# Side-chain swaps in a nanobody designed against a Vibrio STAS domain protein

The target was a STAS domain-containing protein from Vibrio.

Target sequence: MECWLAECLDISSVQECRSQYLQWLESDQPLQLIGSEVRKVDASGIQALVSFIRSVKQTGSTLELTAFSDVLAEGIELLGYELN

Starting nanobody, numbered sequentially along the chain: QVQLQESGGGLVQAGGSLRLSCAVSGSTISDYTMGWYRQAPGKQREFVASITSGGSTLYRDSVKGRFTISRDNAKNTVYLQMNSLKPEDTAVYYCNAQDNGSFSVLRLRLYWGQGTQVTVSS

This is the structural model for those sequences.
Amino acid sequence: MECWLAECLDISSVQECRSQYLQWLESDQPLQLIGSEVRKVDASGIQALVSFIRSVKQTGSTLELTAFSDVLAEGIELLGYELN
Amino acid sequence: QVQLQESGGGLVQAGGSLRLSCAVSGSTISDYTMGWYRQAPGKQREFVASITSGGSTLYRDSVKGRFTISRDNAKNTVYLQMNSLKPEDTAVYYCNAQDNGSFSVLRLRLYWGQGTQVTVSS
């Protein structure tokens, strides 16, 4: 299932993104997360995305991360998502 | 160190073809999602094509039917066949490797090449 991330992953869009993430979780299918359209991020948007990724992992579903934009990748890295 | 080296860029007339290559060293690409991006002067870098470790492909709409991404894991190389080139395809093309890692640690690592210039003349 192709899951296209929105252009904005920030406080202005985070509730809409969370609604979309819940729908993808309910599909219970292998997911391909596509980040190529992401142009803006902030801490709220990245935190919601990471929470979604962790939820998919907890269900045991397959998740592939593909085509992440520079903005998205840098946002994830800068917020220090290291699981220690 | 994972290093990506693009090649195959150049000057071509509209309607022509080019094949880009991306040779990867320092790691195998077997488990990576590989991709091509491009950046024209004064514009943001934009997605062109990707291919997952399982072989699934994804294309930007403006290149569908004209460009084909492929991978050769044995040669640790990714290709972009570009046909029916248009002046609008003029850009620096970048190879990208996305290492999704183990989900147990939730680490995302991206590696970028230096870029190769593609110029399509009218």

All structures and binding effects described here were predicted by computer, and none was measured.

## 1. p.Leu106Glu

The predicted affinity conferred by p.Leu106Glu trailed that of the parent sequence, meaning the best design so far, here the starting nanobody. The swap replaced a greasy side chain in CDR3, the third binding loop, with a negatively charged one. Neither version could be placed reliably on the target, so contacts could not explain the drop. The swap was discarded.

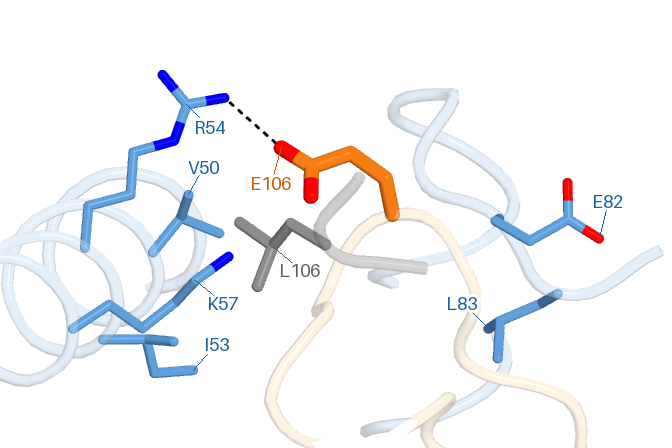
The p.Leu106Glu swap near target Val50, Ile53, Lys57 and Leu83, with the old side chain in gray, the new one in orange and target residues in blue. Only one of the repeated predictions is pictured each time, with dashes for its possible hydrogen bonds; the text counts only contacts that most of the models share.

## 2. p.Asn100Ser

The swap p.Asn100Ser weakened predicted affinity for the target. Serine kept this CDR3 position polar but shortened its reach. The nanobody's placement was again uncertain before and after, leaving no particular interaction to blame, and Asn100 stayed.

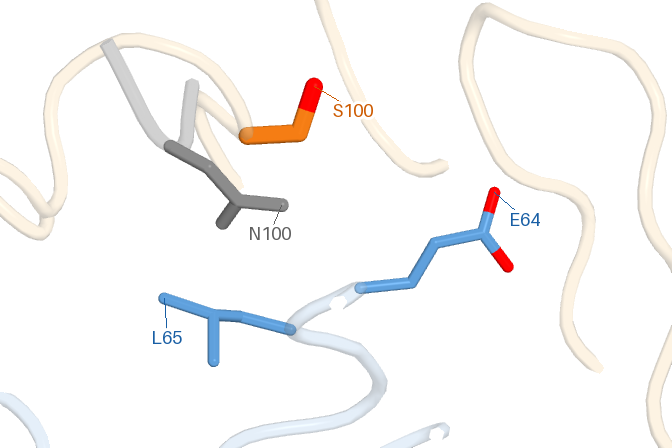
The p.Asn100Ser swap beside target Glu64 and Leu65.

## 3. p.Gly54Ser and p.Phe103Gly

With p.Gly54Ser and p.Phe103Gly together, predicted binding improved. The nanobody now settled into a credible position on the target. In CDR2, its new Ser54 hydroxyl hydrogen-bonded to target Glu64, while Gly103 in CDR3 only grazed target Lys57.

A hydroxyl is a natural partner for a carboxylate, and trading a bulky ring for glycine may have let CDR3 take a more suitable shape. Because the swaps arrived together, neither could be given the credit. Both entered the parent sequence.

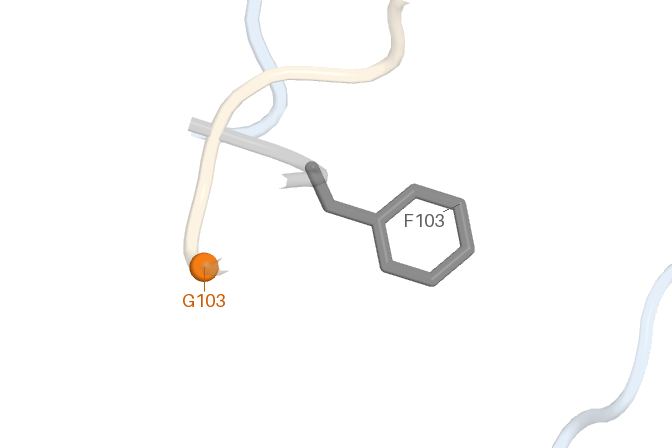
The p.Phe103Gly swap, with the old binder laid onto the new pose and no target residue near enough to be drawn.

## 4. p.Leu110Asn

The modelled affinity conferred by p.Leu110Asn roughly equalled that of the parent sequence. In CDR3, Leu110 had rested against target Asp70 and Ala73. Asparagine instead hydrogen-bonded to target Asp70 and the backbone of Phe68.

Elsewhere, nanobody Gln98 gained contact with target Ala67, but nanobody Ser50 and Thr52 lost their hydrogen bonds to target Thr66 and Glu64, and nanobody Leu108 left target Ile76. Gains and losses appeared to cancel, and Leu110 was retained.

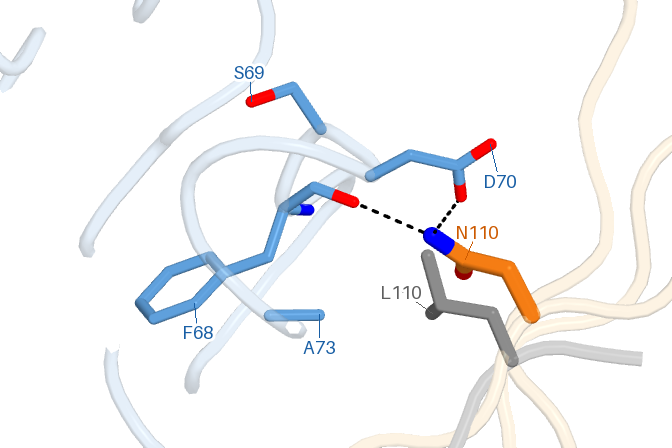
The p.Leu110Asn swap among target Phe68, Ser69, Asp70 and Ala73.

## 5. p.Ser104His

Introducing p.Ser104His left predicted affinity essentially as it was. Ser104 in CDR3 had shared a main-chain hydrogen bond with target Leu83, whereas histidine merely brushed target Leu83 and Asn84. That bond thus seemed dispensable, and the larger ring brought no evident benefit. The parent sequence kept its serine.

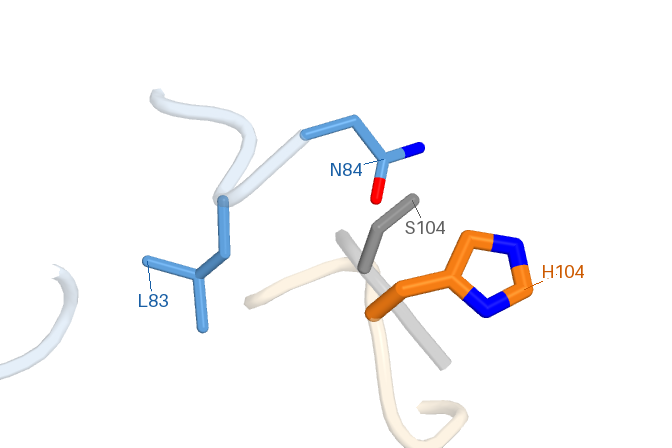
The p.Ser104His swap next to target Leu83 and Asn84.

## 6. p.Leu58Trp

For p.Leu58Trp, computed binding worsened sharply. Leu58 in CDR2 had nestled against Trp4 and Ile34, a hydrophobic patch on the target's strands. With tryptophan there, the nanobody no longer had a dependable placement. Tryptophan is also hydrophobic, so the likelier problem was a large, rigid ring with too little room. It was not carried forward.

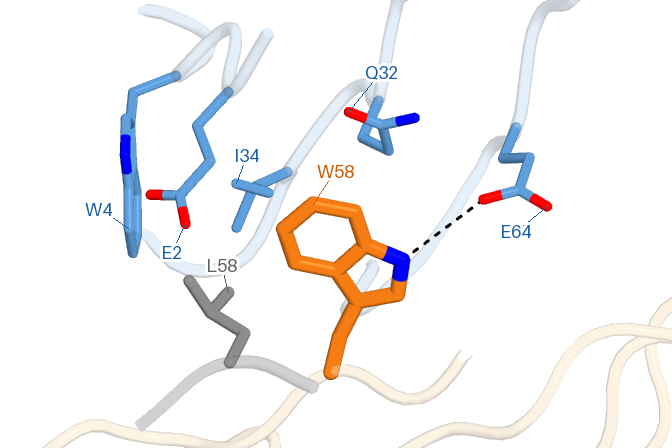
The p.Leu58Trp swap facing target Glu2, Trp4, Gln32, Ile34 and Glu64.

## 7. p.Arg107Leu and p.Leu110Asp

The affinity predicted with p.Arg107Leu and p.Leu110Asp fell far below that of the parent sequence. Of these CDR3 residues, Arg107 had made no consistent target contact, while Leu110 had lain against target Asp70 and Ala73. After the swaps, the arrangement of the complex became uncertain.

Aspartate beside target Asp70 could have caused repulsion, and removing arginine also cost a positive charge facing a fairly acidic site. Either or both may have mattered, and both swaps were dropped.

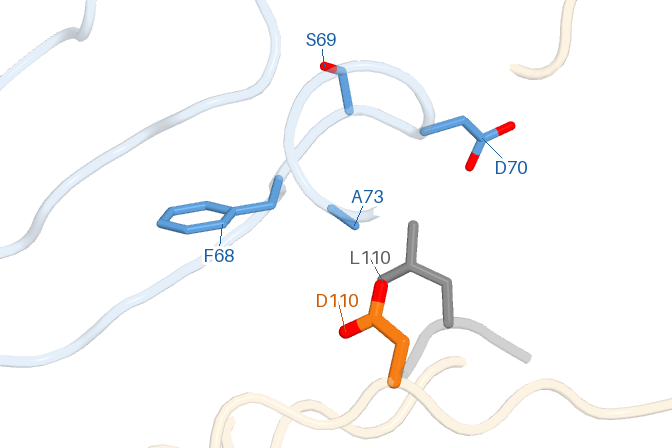
The p.Leu110Asp swap near target Phe68, Ser69, Asp70 and Ala73.

## 8. p.Gln98Asn and p.Leu108Tyr

Combining p.Gln98Asn and p.Leu108Tyr greatly weakened predicted affinity. Both CDR3 positions had been closely engaged. Gln98 had hydrogen-bonded to the backbone of target Leu65, Ala67 and Phe68, and Leu108 had fitted against target Phe68, Ala73 and Ile76.

The variant had no trustworthy binding position. Asparagine may have been too short to reach the backbone, or tyrosine too large for the hydrophobic surface, but the pair could not separate these explanations. Neither was kept.

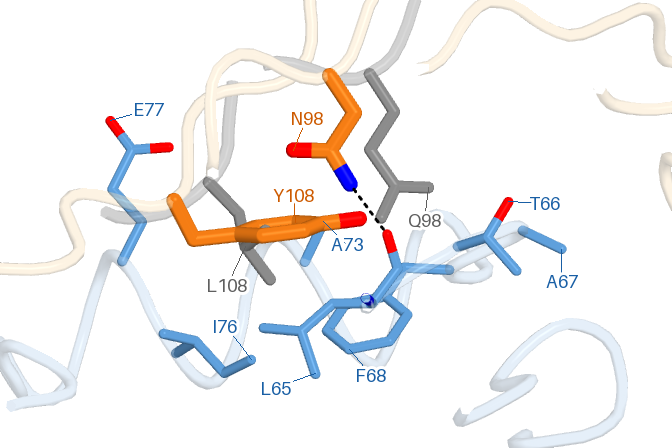
The p.Gln98Asn and p.Leu108Tyr swaps beside target Leu65 through Phe68, Ala73, Ile76 and Glu77.

## 9. p.Ser53Arg

With p.Ser53Arg, modelled binding worsened. Neither side chain at this CDR2 position held a lasting contact with the target, so arginine gained no salt bridge despite target Glu64 being nearby. Nanobody Tyr37 did pick up a hydrogen bond to the backbone of target Ala67. These contacts did not account for the decline, and Ser53 remained.

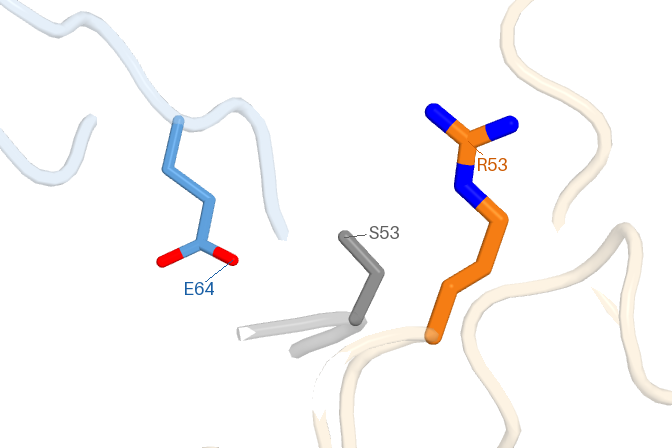
The p.Ser53Arg swap near target Glu64.

## 10. p.Leu58Val

The predicted affinity conferred by p.Leu58Val far exceeded that of the parent sequence. Valine preserved leucine's contacts with target Trp4 and Ile34 and also met target Glu2. Other nanobody residues joined in: framework Phe47 leaned on target Trp4, Ser56 hydrogen-bonded to target Glu64, and Arg107 formed a salt bridge with target Glu77.

Taken with the tryptophan variant, this suggested that a compact hydrophobic residue let the surfaces seat together better. Val58 became part of the parent sequence.

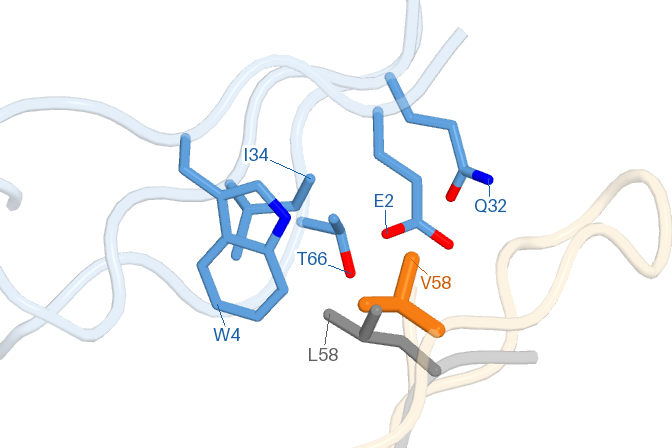
The p.Leu58Val swap against target Glu2, Trp4, Gln32, Ile34 and Thr66.

## 11. p.Leu110Gln

The swap p.Leu110Gln weakened predicted affinity by a wide margin. Glutamine gave up leucine's packing against target Asp70 and Ala73 for a hydrogen bond to the backbone of target Phe68. Nanobody Arg109 gained a salt bridge with target Glu77, while nanobody Leu108 lost its backbone hydrogen bond to that residue.

Polarity alone was an unlikely explanation, since asparagine had been tolerated in an earlier parent sequence. The longer glutamine lacked asparagine's bond to target Asp70 and perhaps compensated less well for the lost packing. Leu110 stayed.

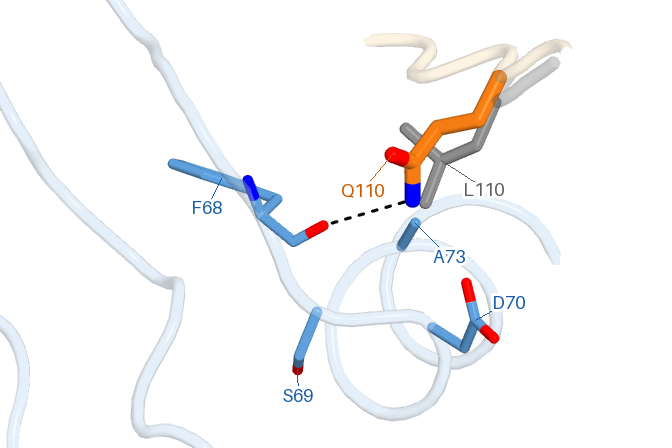
The p.Leu110Gln swap among target Phe68, Ser69, Asp70 and Ala73.

## 12. p.Leu108Ile

For p.Leu108Ile, computed binding improved. Isoleucine covered the same target residues as leucine: Phe68, Ala73 and Ile76. Target Glu77 actually lost both its hydrogen bond to the nanobody backbone at position 108 and its salt bridge with nanobody Arg107.

The contacts therefore offered no clear reason for the gain. Isoleucine branches closer to the backbone, which may have improved the fit or steadied CDR3. It was adopted into the parent sequence.

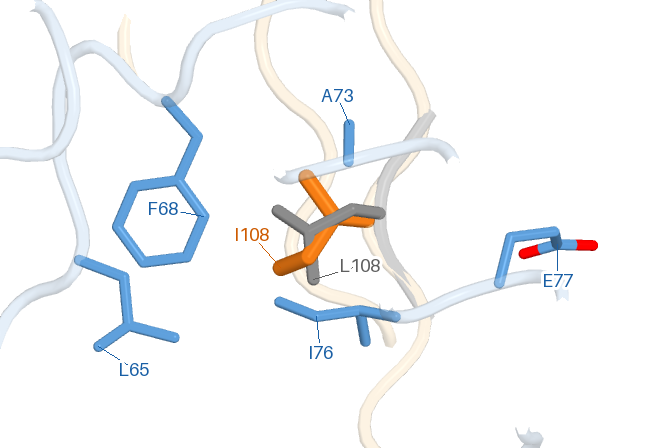
The p.Leu108Ile swap beside target Leu65, Phe68, Ala73, Ile76 and Glu77.

## 13. p.Ser50Ile

The expected affinity with p.Ser50Ile was about equal to that of the parent sequence. Ser50 in CDR2 had hydrogen-bonded to target Thr66, while isoleucine made nonpolar contact with target Thr66 and Ala67. Nanobody Thr33 also lost its hydrogen bond to the backbone of target Leu65. Threonine offers both a hydroxyl and a methyl group, which may explain why either partner served. Ser50 was retained.

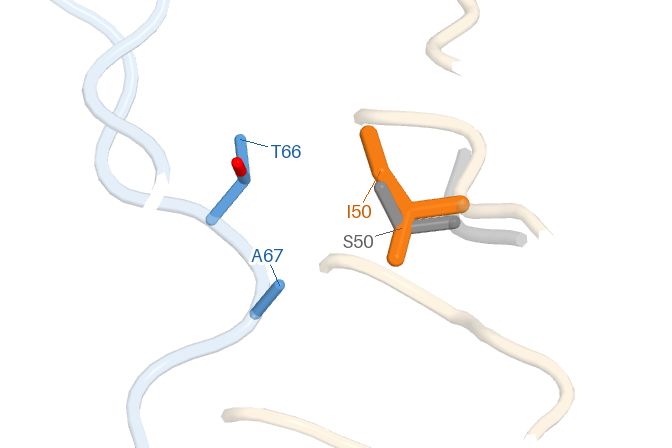
The p.Ser50Ile swap next to target Thr66 and Ala67.

## 14. p.Leu110Ile

Making the swap p.Leu110Ile left predicted affinity much as it was. The side chain still touched target Ala73 but traded target Asp70 for Phe68, and nanobody Trp112 picked up packing against target Asp70. Meanwhile, target Leu65 lost its backbone hydrogen bond from nanobody Thr33 and its packing with nanobody Asn100. The similar-sized side chain seemed only to redistribute contacts, and it was not adopted.

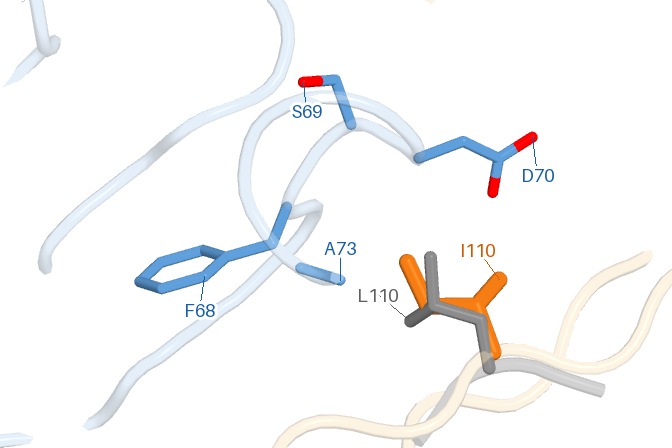
The p.Leu110Ile swap among target Phe68, Ser69, Asp70 and Ala73.

## 15. p.Ser54His

With p.Ser54His, modelled binding held about steady. Serine's hydrogen bond to target Glu64 gave way to a glancing contact. Nanobody Thr52 and Ser56 also served that glutamate, which may have made the bond from position 54 expendable. The parent sequence kept Ser54.

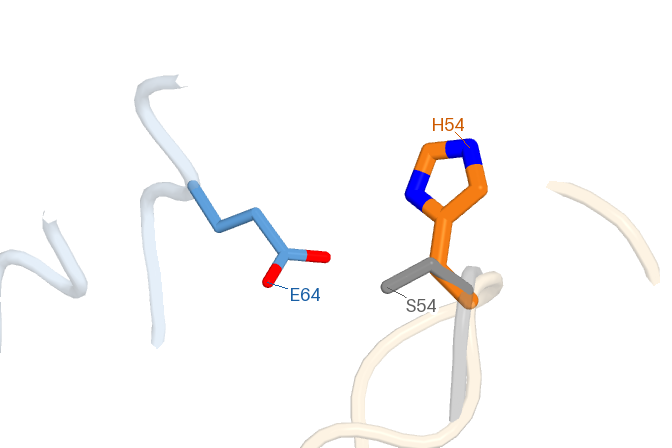
The p.Ser54His swap beside target Glu64.

## 16. p.Gln98Leu

The predicted affinity conferred by p.Gln98Leu trailed that of the parent sequence. Leucine lay against target Ala67 and Phe68 but had no amide to reproduce glutamine's hydrogen bonds to the backbone of target Leu65, Ala67 and Phe68. Nanobody Asn100 also lost its bond to the target Leu65 backbone.

Elsewhere, nanobody Gln44 bonded to target Arg39, nanobody Val58 touched target Thr66, and nanobody Ser50 shifted its bond to the backbone of that threonine. These changes apparently could not replace the glutamine's network, and Gln98 stayed.

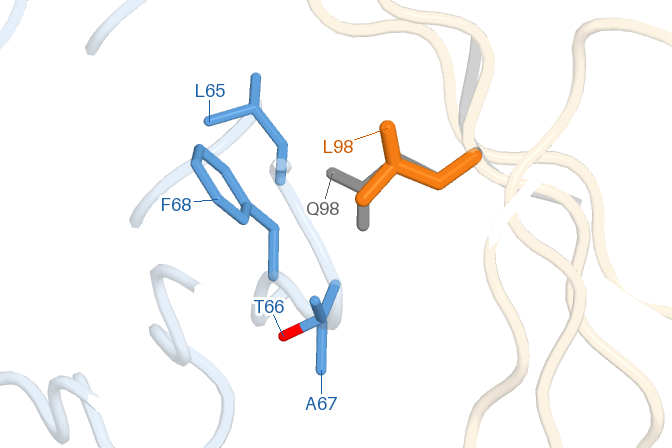
The p.Gln98Leu swap along target Leu65, Thr66, Ala67 and Phe68.

## The final design and what the target wants

The best design was variant 12, carrying p.Gly54Ser, p.Leu58Val, p.Phe103Gly and p.Leu108Ile. It was predicted to bind far better than the starting nanobody, with a confidently modelled interface.

Final sequence: QVQLQESGGGLVQAGGSLRLSCAVSGSTISDYTMGWYRQAPGKQREFVASITSSGSTVYRDSVKGRFTISRDNAKNTVYLQMNSLKPEDTAVYYCNAQDNGSGSVLRIRLYWGQGTQVTVSS

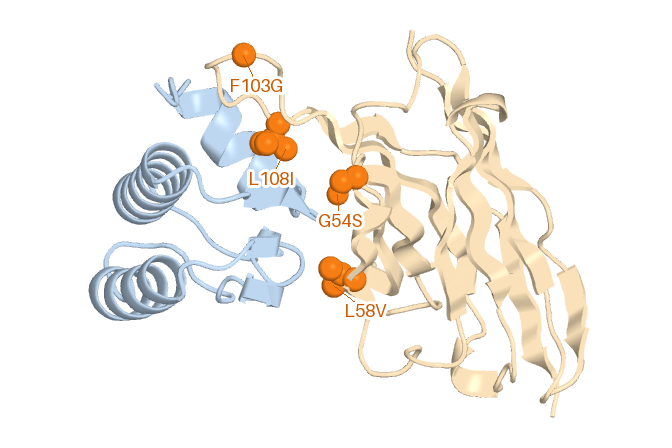
The whole final complex, with the target in pale blue, the nanobody in pale orange and side chains that differ from the start as orange spheres.

The predictions favored compact, branched hydrophobic side chains at two patches. Nanobody Val58, assisted by Phe47, covered the area around target Trp4 and Ile34, while nanobody Ile108 met target Phe68, Ala73 and Ile76. Nanobody Leu106 extended that second patch toward target Leu83.

Between the patches, the predictions favored polar partners for the target's backbone from Leu65 to Phe68, notably nanobody Gln98, supported by Thr33 and Asn100. In the final model, nanobody Thr52, Ser54 and Ser56 offered hydroxyls to target Glu64, nanobody Arg109 paired with target Glu77, and nanobody Trp112 hydrogen-bonded to target Asp70. Nanobody positions 50, 54 and 104 tolerated the alternatives tried, and position 110 accepted leucine, isoleucine or, in an earlier parent sequence, asparagine.

On the nanobody, the predictions argued against tryptophan at 58, leucine at 98, glutamine at 110 and arginine at 53, as well as glutamate at 106 and serine at 100 in the starting design. Leucine at 107 with aspartate at 110, and asparagine at 98 with tyrosine at 108, were disfavored as pairs. Overall, they favored modest hydrophobic bulk on the target's greasy patches while preserving hydrogen bonds to the backbone between them.